Substitutions in a minibinder against a Bordetella type III secretion system chaperone

The starting design was a 66-residue minibinder that lay against a mostly helical face of a Bordetella type III secretion system chaperone, touching it through an N-terminal loop and two helices. All structures and binding effects described here were computed, and none was measured.

Target sequence: MKFEEFLVALKLDQRLDLADAVKAGACSIEFDNRITINIEYDKVQAVAQVYCIAGRAPTVQRDAFFAMLLQAHMFGTATDGCMFGFAPQNEEIILFKTISLGELDTATAIKQLESVVNQSIRWTAYLPELLDDWEKKIAHAALSMAPTMMNVRN

Starting binder sequence: MAADYLSEEDLVEIMEAILQRRKERYGLTAEELAEEAGDPLKALFGPRRVEVYEDEDGNIRVRVHD

The two are predicted to dock like this:
Amino acid sequence: MKFEEFLVALKLDQRLDLADAVKAGACSIEFDNRITINIEYDKVQAVAQVYCIAGRAPTVQRDAFFAMLLQAHMFGTATDGCMFGFAPQNEEIILFKTISLGELDTATAIKQLESVVNQSIRWTAYLPELLDDWEKKIAHAALSMAPTMMNVRN
Amino acid sequence: MAADYLSEEDLVEIMEAILQRRKERYGLTAEELAEEAGDPLKALFGPRRVEVYEDEDGNIRVRVHD
């Protein structure tokens, strides 16, 4: 299906300037005043990149955190087939799915978009707090392992 | 090495704290919390079954089954 047909099928005419979105090959859609879903069309590959910003990467222990995200999306186990990405410019964690518009019927393409929306709602509810508590636990563990040395700078 | 990674016990405590805050903030039941958090819990604990329940004191608990 074409990108315009995909956007029309979402029935978002009241929340989306369709003409501007088609001209730009991109749009952003706000759900429930809490989640923004971004759509970017690749005309050459006939795919829609559908994504949300799920959070920011931690400032410490990134390797452990990224390993957890890789585990979460492996074979779609905890992401319903969505994937995590890292956008280094703002150090953002992206939850995304690539929808093959050129190969899919309308009903299937819409179900894949709904999967991204549902996963975005779940992960944006939990991921920021998980990140904060993760960093706090690491900081407390460091203090417990070397309490005298950590207090020298008081 | 081991100090660079959180233990499973640490991850359980983190999730219990998050779920407790969400229960108090939004009035959610343990069943609603378990459904909402299912994918994050799976991300932390892998393929193991994870139980979310409310104890007799009203505190949300997370149990990871082998």

The binder's loop sat by target Q61, D63 and A64. Its first helix ran along target Y126, E129, L130, D133, W134 and K137, mixing hydrophobic packing with salt bridges. Its second helix reached Y126, R122, W123 and the region from M68 to A78. Throughout, residues numbered 45 or lower are the binder's, and those numbered 61 or higher are the target's. Each candidate was made from, and compared with, the best design so far, called the reference.

L44V, in the second helix, was predicted to bind more tightly than the starting design. Leucine had packed against target M68 and L130, whereas valine kept only M68, and binder M15 eased away from Y126. The contacts did not explain the gain, although a smaller side chain may have let the helix settle more comfortably. This candidate became the reference.

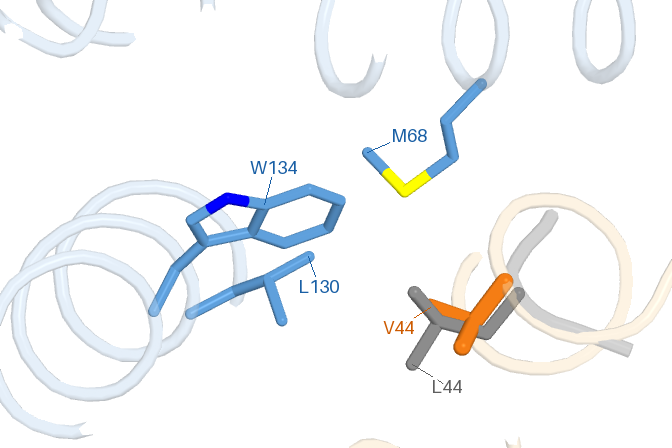
L44V beside target M68, L130 and W134, with the old side chain gray, the new one orange and target residues blue. These views use one predicted model apiece and draw its polar contacts as dashes; the text follows the consensus of the predictions, so the two can differ.

D4G + L33Q + D39W + F45M scored far below the reference and could not be placed reliably on the target. D4 had made a backbone hydrogen bond to Q61, while L33 and F45 only grazed Y126 and Q71. D39 had packed on A78, hydrogen-bonded to Q119 and formed a salt bridge with R122. Bulky, uncharged tryptophan was a plausible culprit, but its effect was not isolated.

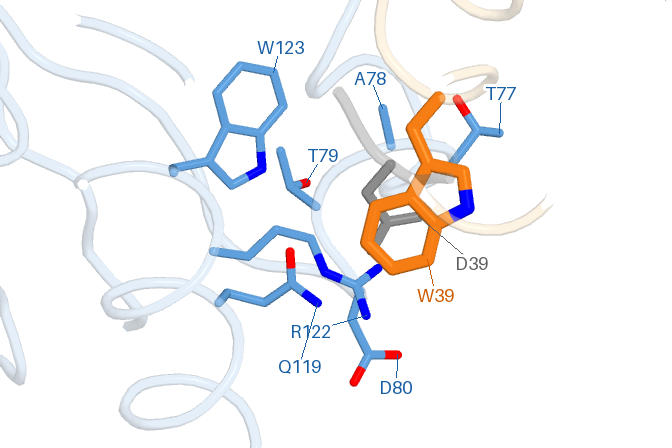
D39W near target A78, Q119, R122 and W123.

M15L, in the first helix, was predicted to bind far more weakly, and no dependable pose emerged. Methionine had only brushed Y126 and L130, so its target contacts hardly accounted for this. Branched leucine may have fitted poorly where a flexible, unbranched chain had sat.

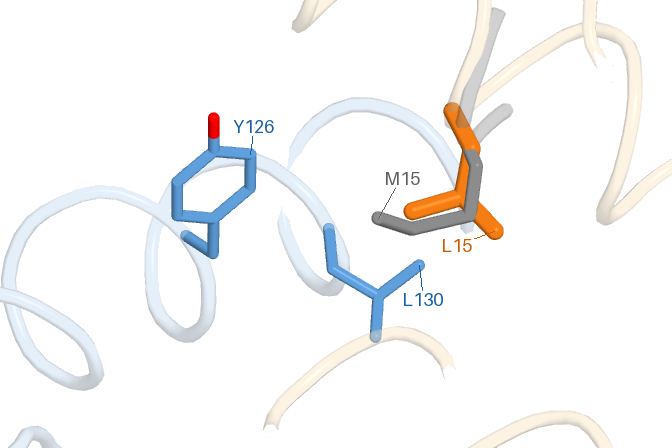
M15L near target Y126 and L130.

F45I was expected to hurt. Phenylalanine had made only glancing contact with Q71, and isoleucine made no lasting contact at all. New packing of D4 on Q61 and V44 on L130 did not compensate. The aromatic ring may have mattered mainly to the binder's own fold.

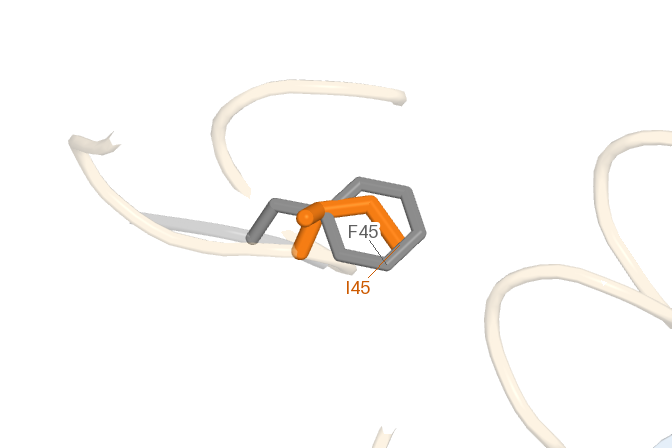
F45I, with no target residue close enough to be drawn.

R21K scored below the reference. From the first helix, arginine had formed salt bridges with both E129 and D133, but lysine reached only E129. The charge was unchanged, so the likely loss was arginine's broad guanidinium group, which can span neighbouring carboxylates.

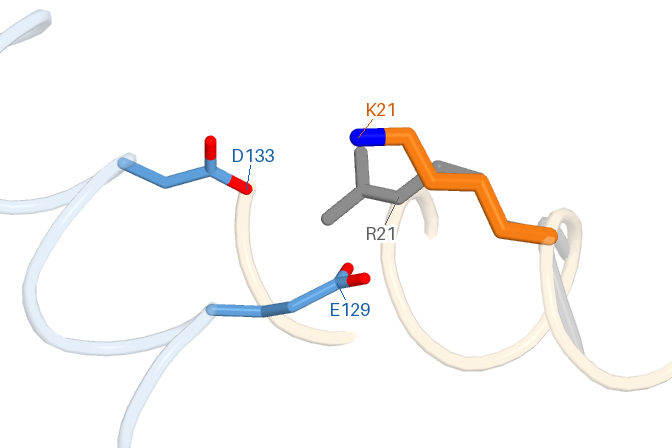
R21K with target E129 and D133.

D4P, in the N-terminal loop, was predicted to bind more tightly. Proline kept the backbone hydrogen bond to Q61 and added packing against M145, although V44 loosened its hold on M68. The ring probably offered the methionine a nonpolar surface while stiffening the loop. The reference now carried D4P + L44V.

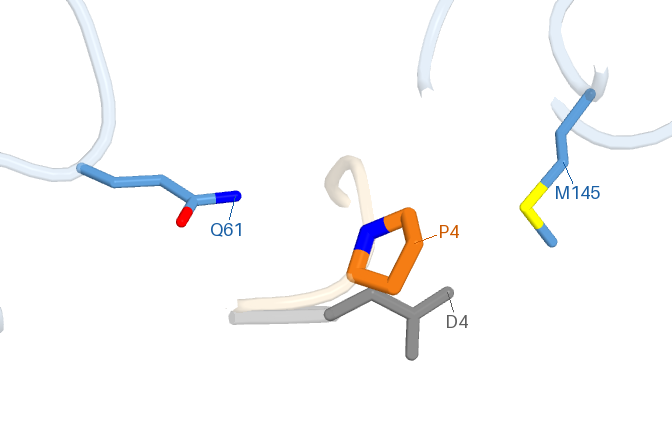
D4P with target Q61 and M145.

I14M scored far below this reference. Isoleucine had packed on D133 and K137 from the first helix. Methionine also reached L130 and W134, while binder L11 lost its contact with W134. The longer chain may have crowded its neighbour, and touching more of the target brought no benefit.

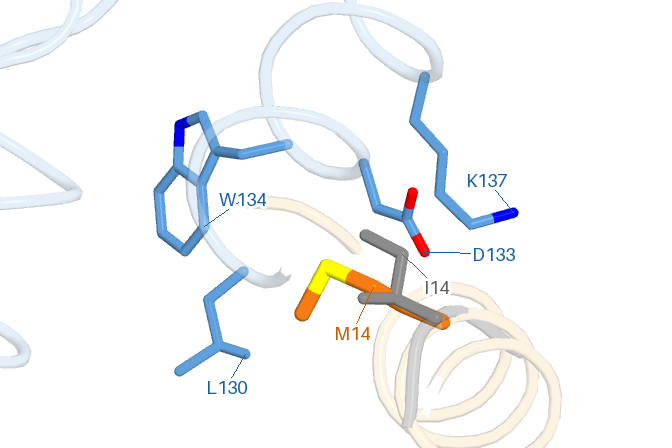
I14M among target L130, D133, W134 and K137.

R22K, further along the same helix, was expected to hurt. Arginine had packed on Y126. Lysine kept that contact and added a salt bridge to E129 and a hydrogen bond to the backbone of A125, so the contacts alone did not explain the decline. Perhaps a flat group suited the tyrosine ring better.

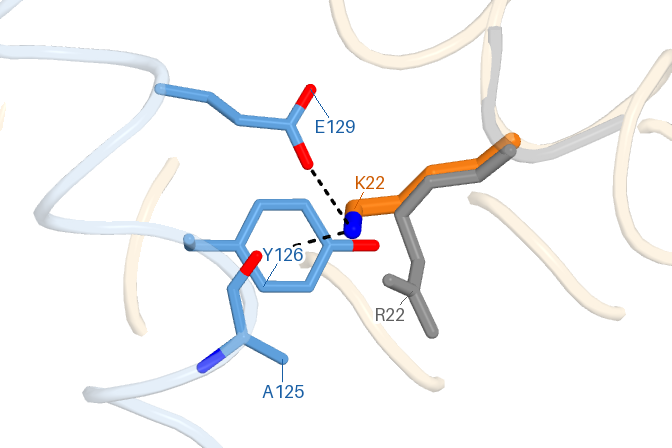
R22K with target A125, Y126 and E129.

D39S was predicted to bind far more weakly, with no trustworthy placement on the target. Serine is short and neutral, and probably could not replace the aspartate's hydrogen bond to Q119 and salt bridge with R122.

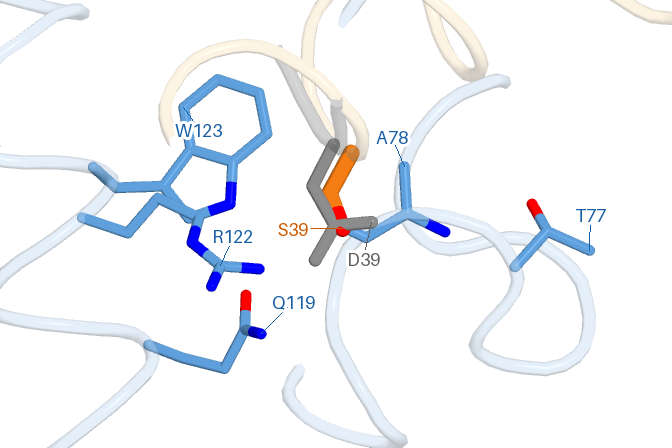
D39S laid onto the reference's pose, near target A78, Q119 and R122.

A3E + E13D + R25Y + A37N scored far below the reference, and its position was left uncertain. A3 had packed on A142 and bonded to Q61 through its backbone, E13 and R25 had formed salt bridges with K137 and E129, and A37 had rested on Y126. The substitutions shortened or neutralized the salt-bridge partners and put polar groups at small nonpolar sites, but none could be singled out.

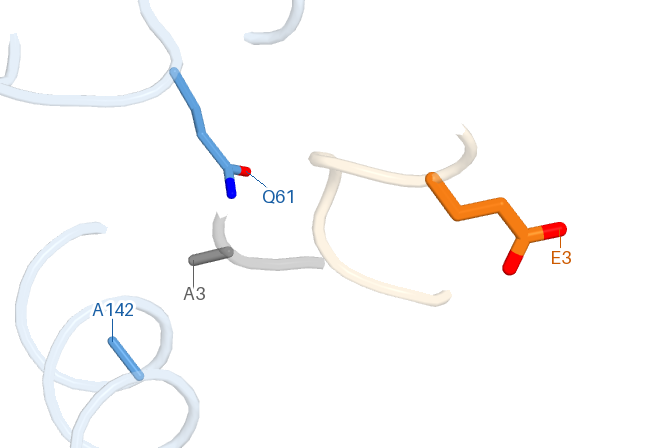
A3E laid onto the reference's pose, near target Q61 and A142.

A3G + E36A + A43V + V44I was expected to hurt badly and also gave no convincing pose. It removed the methyl group facing A142 and the carboxylate beside Y126, to which E36 had hydrogen-bonded. It also enlarged A43, which had nestled against A72 and W123, and V44, which had skimmed M68, Q71 and L130. Lost contacts, crowding or both may have been responsible.

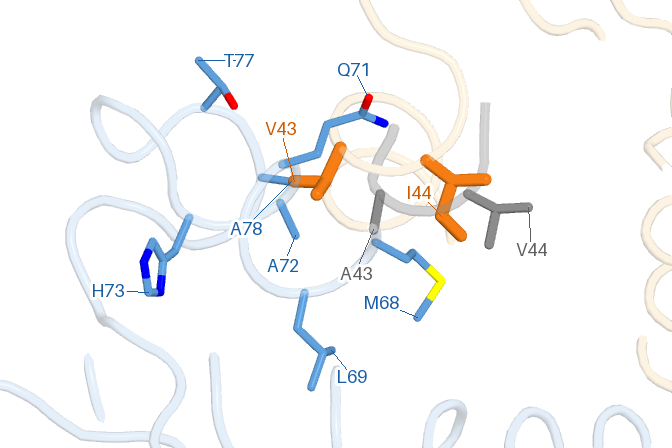
A43V + V44I laid onto the reference's pose, near target M68, Q71 and A72.

A3P + Y5L + D10N + E36K was predicted to bind far more weakly, again without a settled pose. Y5 had packed on Q61, D63 and A64 and hydrogen-bonded to D63, which leucine's side chain cannot do. The candidate also constrained the loop at position 3, removed a negative charge beside K137 and put a positive one near R122. Their separate effects were unknown.

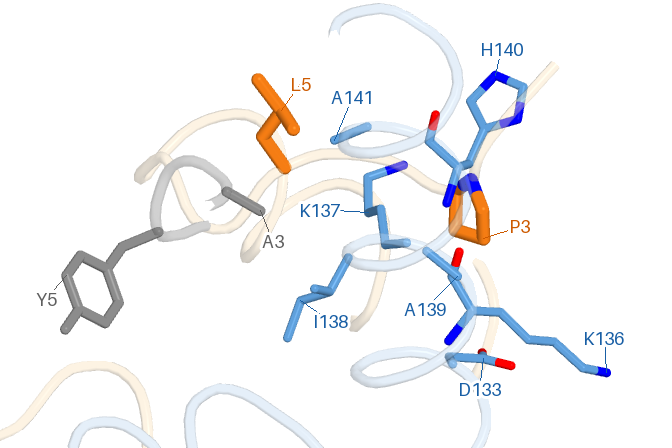
A3P + Y5L laid onto the reference's pose, near target D133, K137, I138 and A141.

A37S scored below the reference. Both residues packed on Y126 from the second helix, but serine gained no hydrogen bond to the target. An unpaired hydroxyl and a weaker helix preference were possible costs.

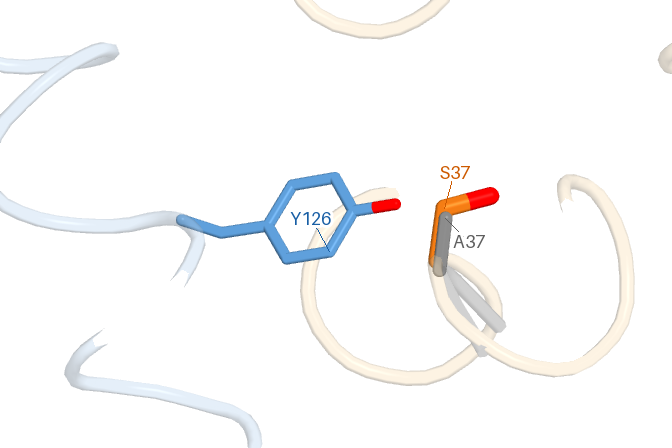
A37S beside target Y126.

D39Q was expected to hurt severely, and the binder had no reliable position. Glutamine can hydrogen-bond, but it is longer than aspartate and lacks the charge that had paired with R122. As with serine, this reference seemed to depend on that pairing.

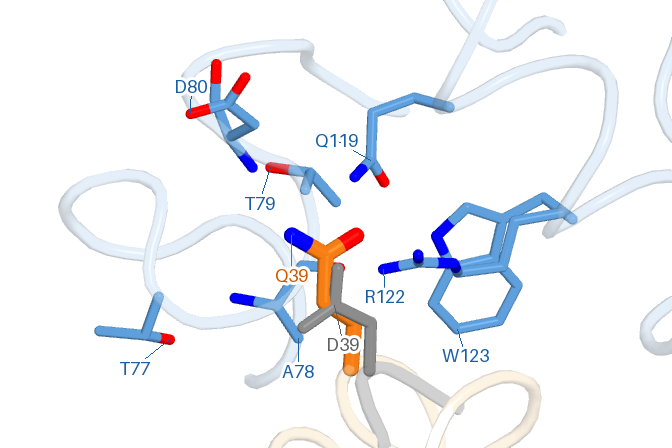
D39Q laid onto the reference's pose, near target A78, Q119 and R122.

R22H scored about level with the reference and was not kept. Histidine preserved the packing on Y126, added packing on A125 and hydrogen-bonded to Y126 and E129, while P4 gained contact with A141. Alongside the lysine result, this fitted a preference for a flat side chain against the tyrosine.

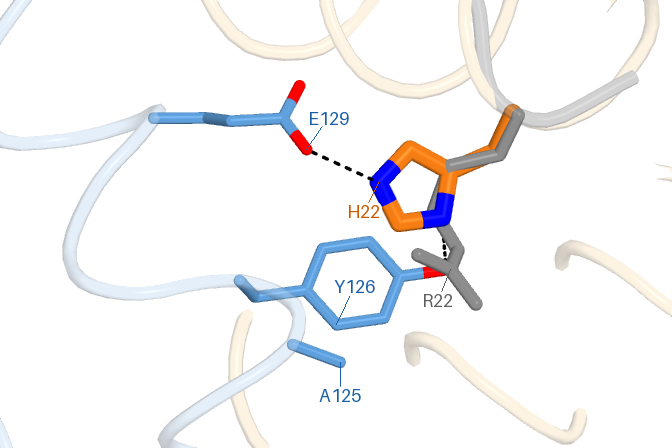
R22H with target A125, Y126 and E129.

P40F was predicted to leave binding about unchanged and was likewise set aside. Proline had packed on R122, W123 and Y126 from the second helix. Phenylalanine left R122 and extended across a hydrophobic patch of W123, Y126, L127 and L130. Elsewhere, I14 gained L130 and P4 gained A141, but D39 lost its hydrogen bond to Q119 and K42 lost its packing on A78. The gains and losses may have cancelled.

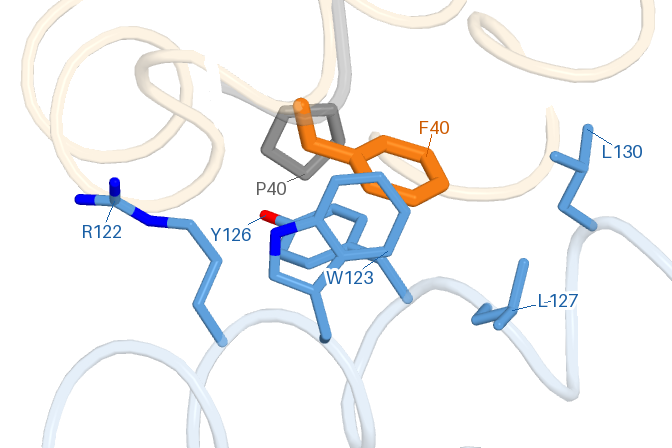
P40F with target R122, W123, Y126, L127 and L130.

V44I on its own was predicted to bind more weakly. Isoleucine turned valine's light touches on M68 and L130 into real packing, and M15 and P4 gained contacts with Y126 and A141. Yet leucine had packed on the same pair and also scored below valine, suggesting that extra bulk was unwelcome in this arrangement.

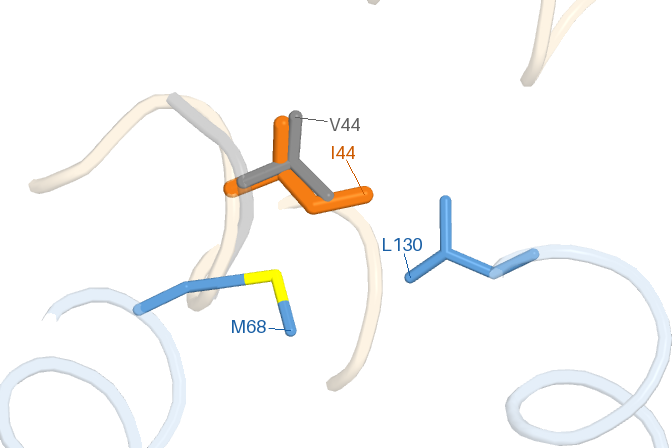
V44I with target M68 and L130.

R22H + D39Q + P40F + V44I scored above the reference and replaced it, although singly these substitutions had been neutral, harmful or severely harmful. H22 packed on Y126 and hydrogen-bonded to E129. In place of aspartate's salt bridge, Q39 hydrogen-bonded to R122 and the backbone of A78. F40 covered W123, Y126, L127 and L130, while I44 packed on M68 and W123 and bonded to Q71 through its backbone. Elsewhere, L6 gained a backbone hydrogen bond to Q61, D10 a salt bridge with K137 and I14 packing on L130, while L11 left W134 and K42 left A78. Phenylalanine may have reseated the second helix so that the longer residues at 39 and 44 fitted, but no candidate isolated that effect.

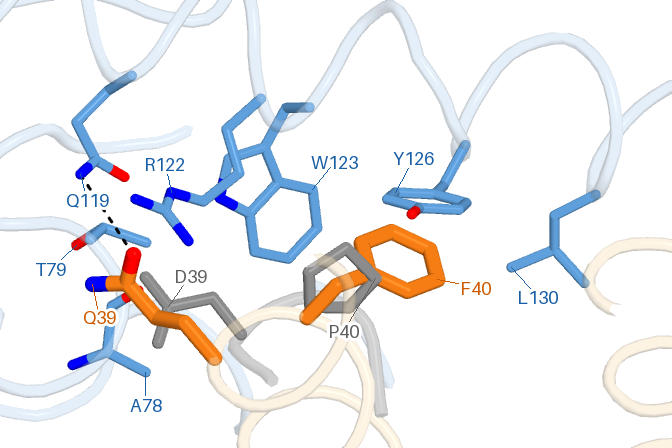
D39Q + P40F with target A78, R122, W123, Y126 and L130.

That candidate was the best overall. It differed from the starting design by D4P + R22H + D39Q + P40F + L44I, was predicted to bind far more tightly, and had a confidently modelled interface.

Final binder sequence: MAAPYLSEEDLVEIMEAILQRHKERYGLTAEELAEEAGQFLKAIFGPRRVEVYEDEDGNIRVRVHD

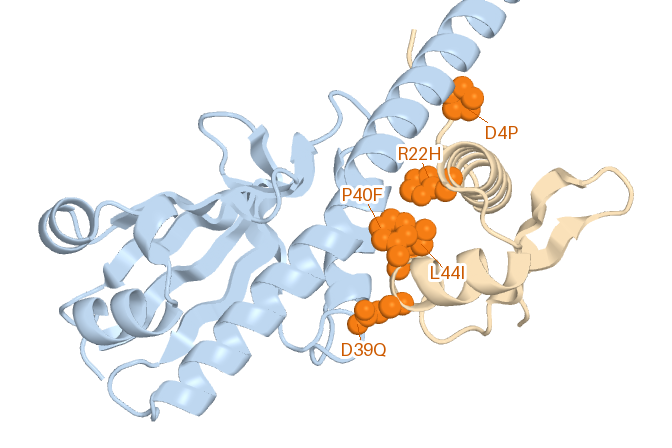
The final complex, with the target pale blue, the binder pale orange and the side chains that differ from the start shown as orange spheres.

The predictions favored a binder that surrounded target Y126, using I18, L19, E36, a small nonpolar A37 and a flat arginine or histidine at 22. Along the first helix they favored complementary charges, with arginine at 21 spanning E129 and D133, R25 facing E129, and D10 and E13 facing K137. In the loop, proline was preferred at 4 beside M145, while Y5 and L6 held their contacts with D63 and with W134 and I138.

On the second helix, A43 sat against A72 and W123, and positions 39, 40 and 44 were best chosen together. Aspartate, proline and valine suited one arrangement, but glutamine, phenylalanine and isoleucine, accompanied by H22, scored higher. The predictions argued against neutralizing D39 alone, enlarging V44 alone, lysine at 21 or 22, serine at 37, and even the conservative-looking I14M, M15L and F45I.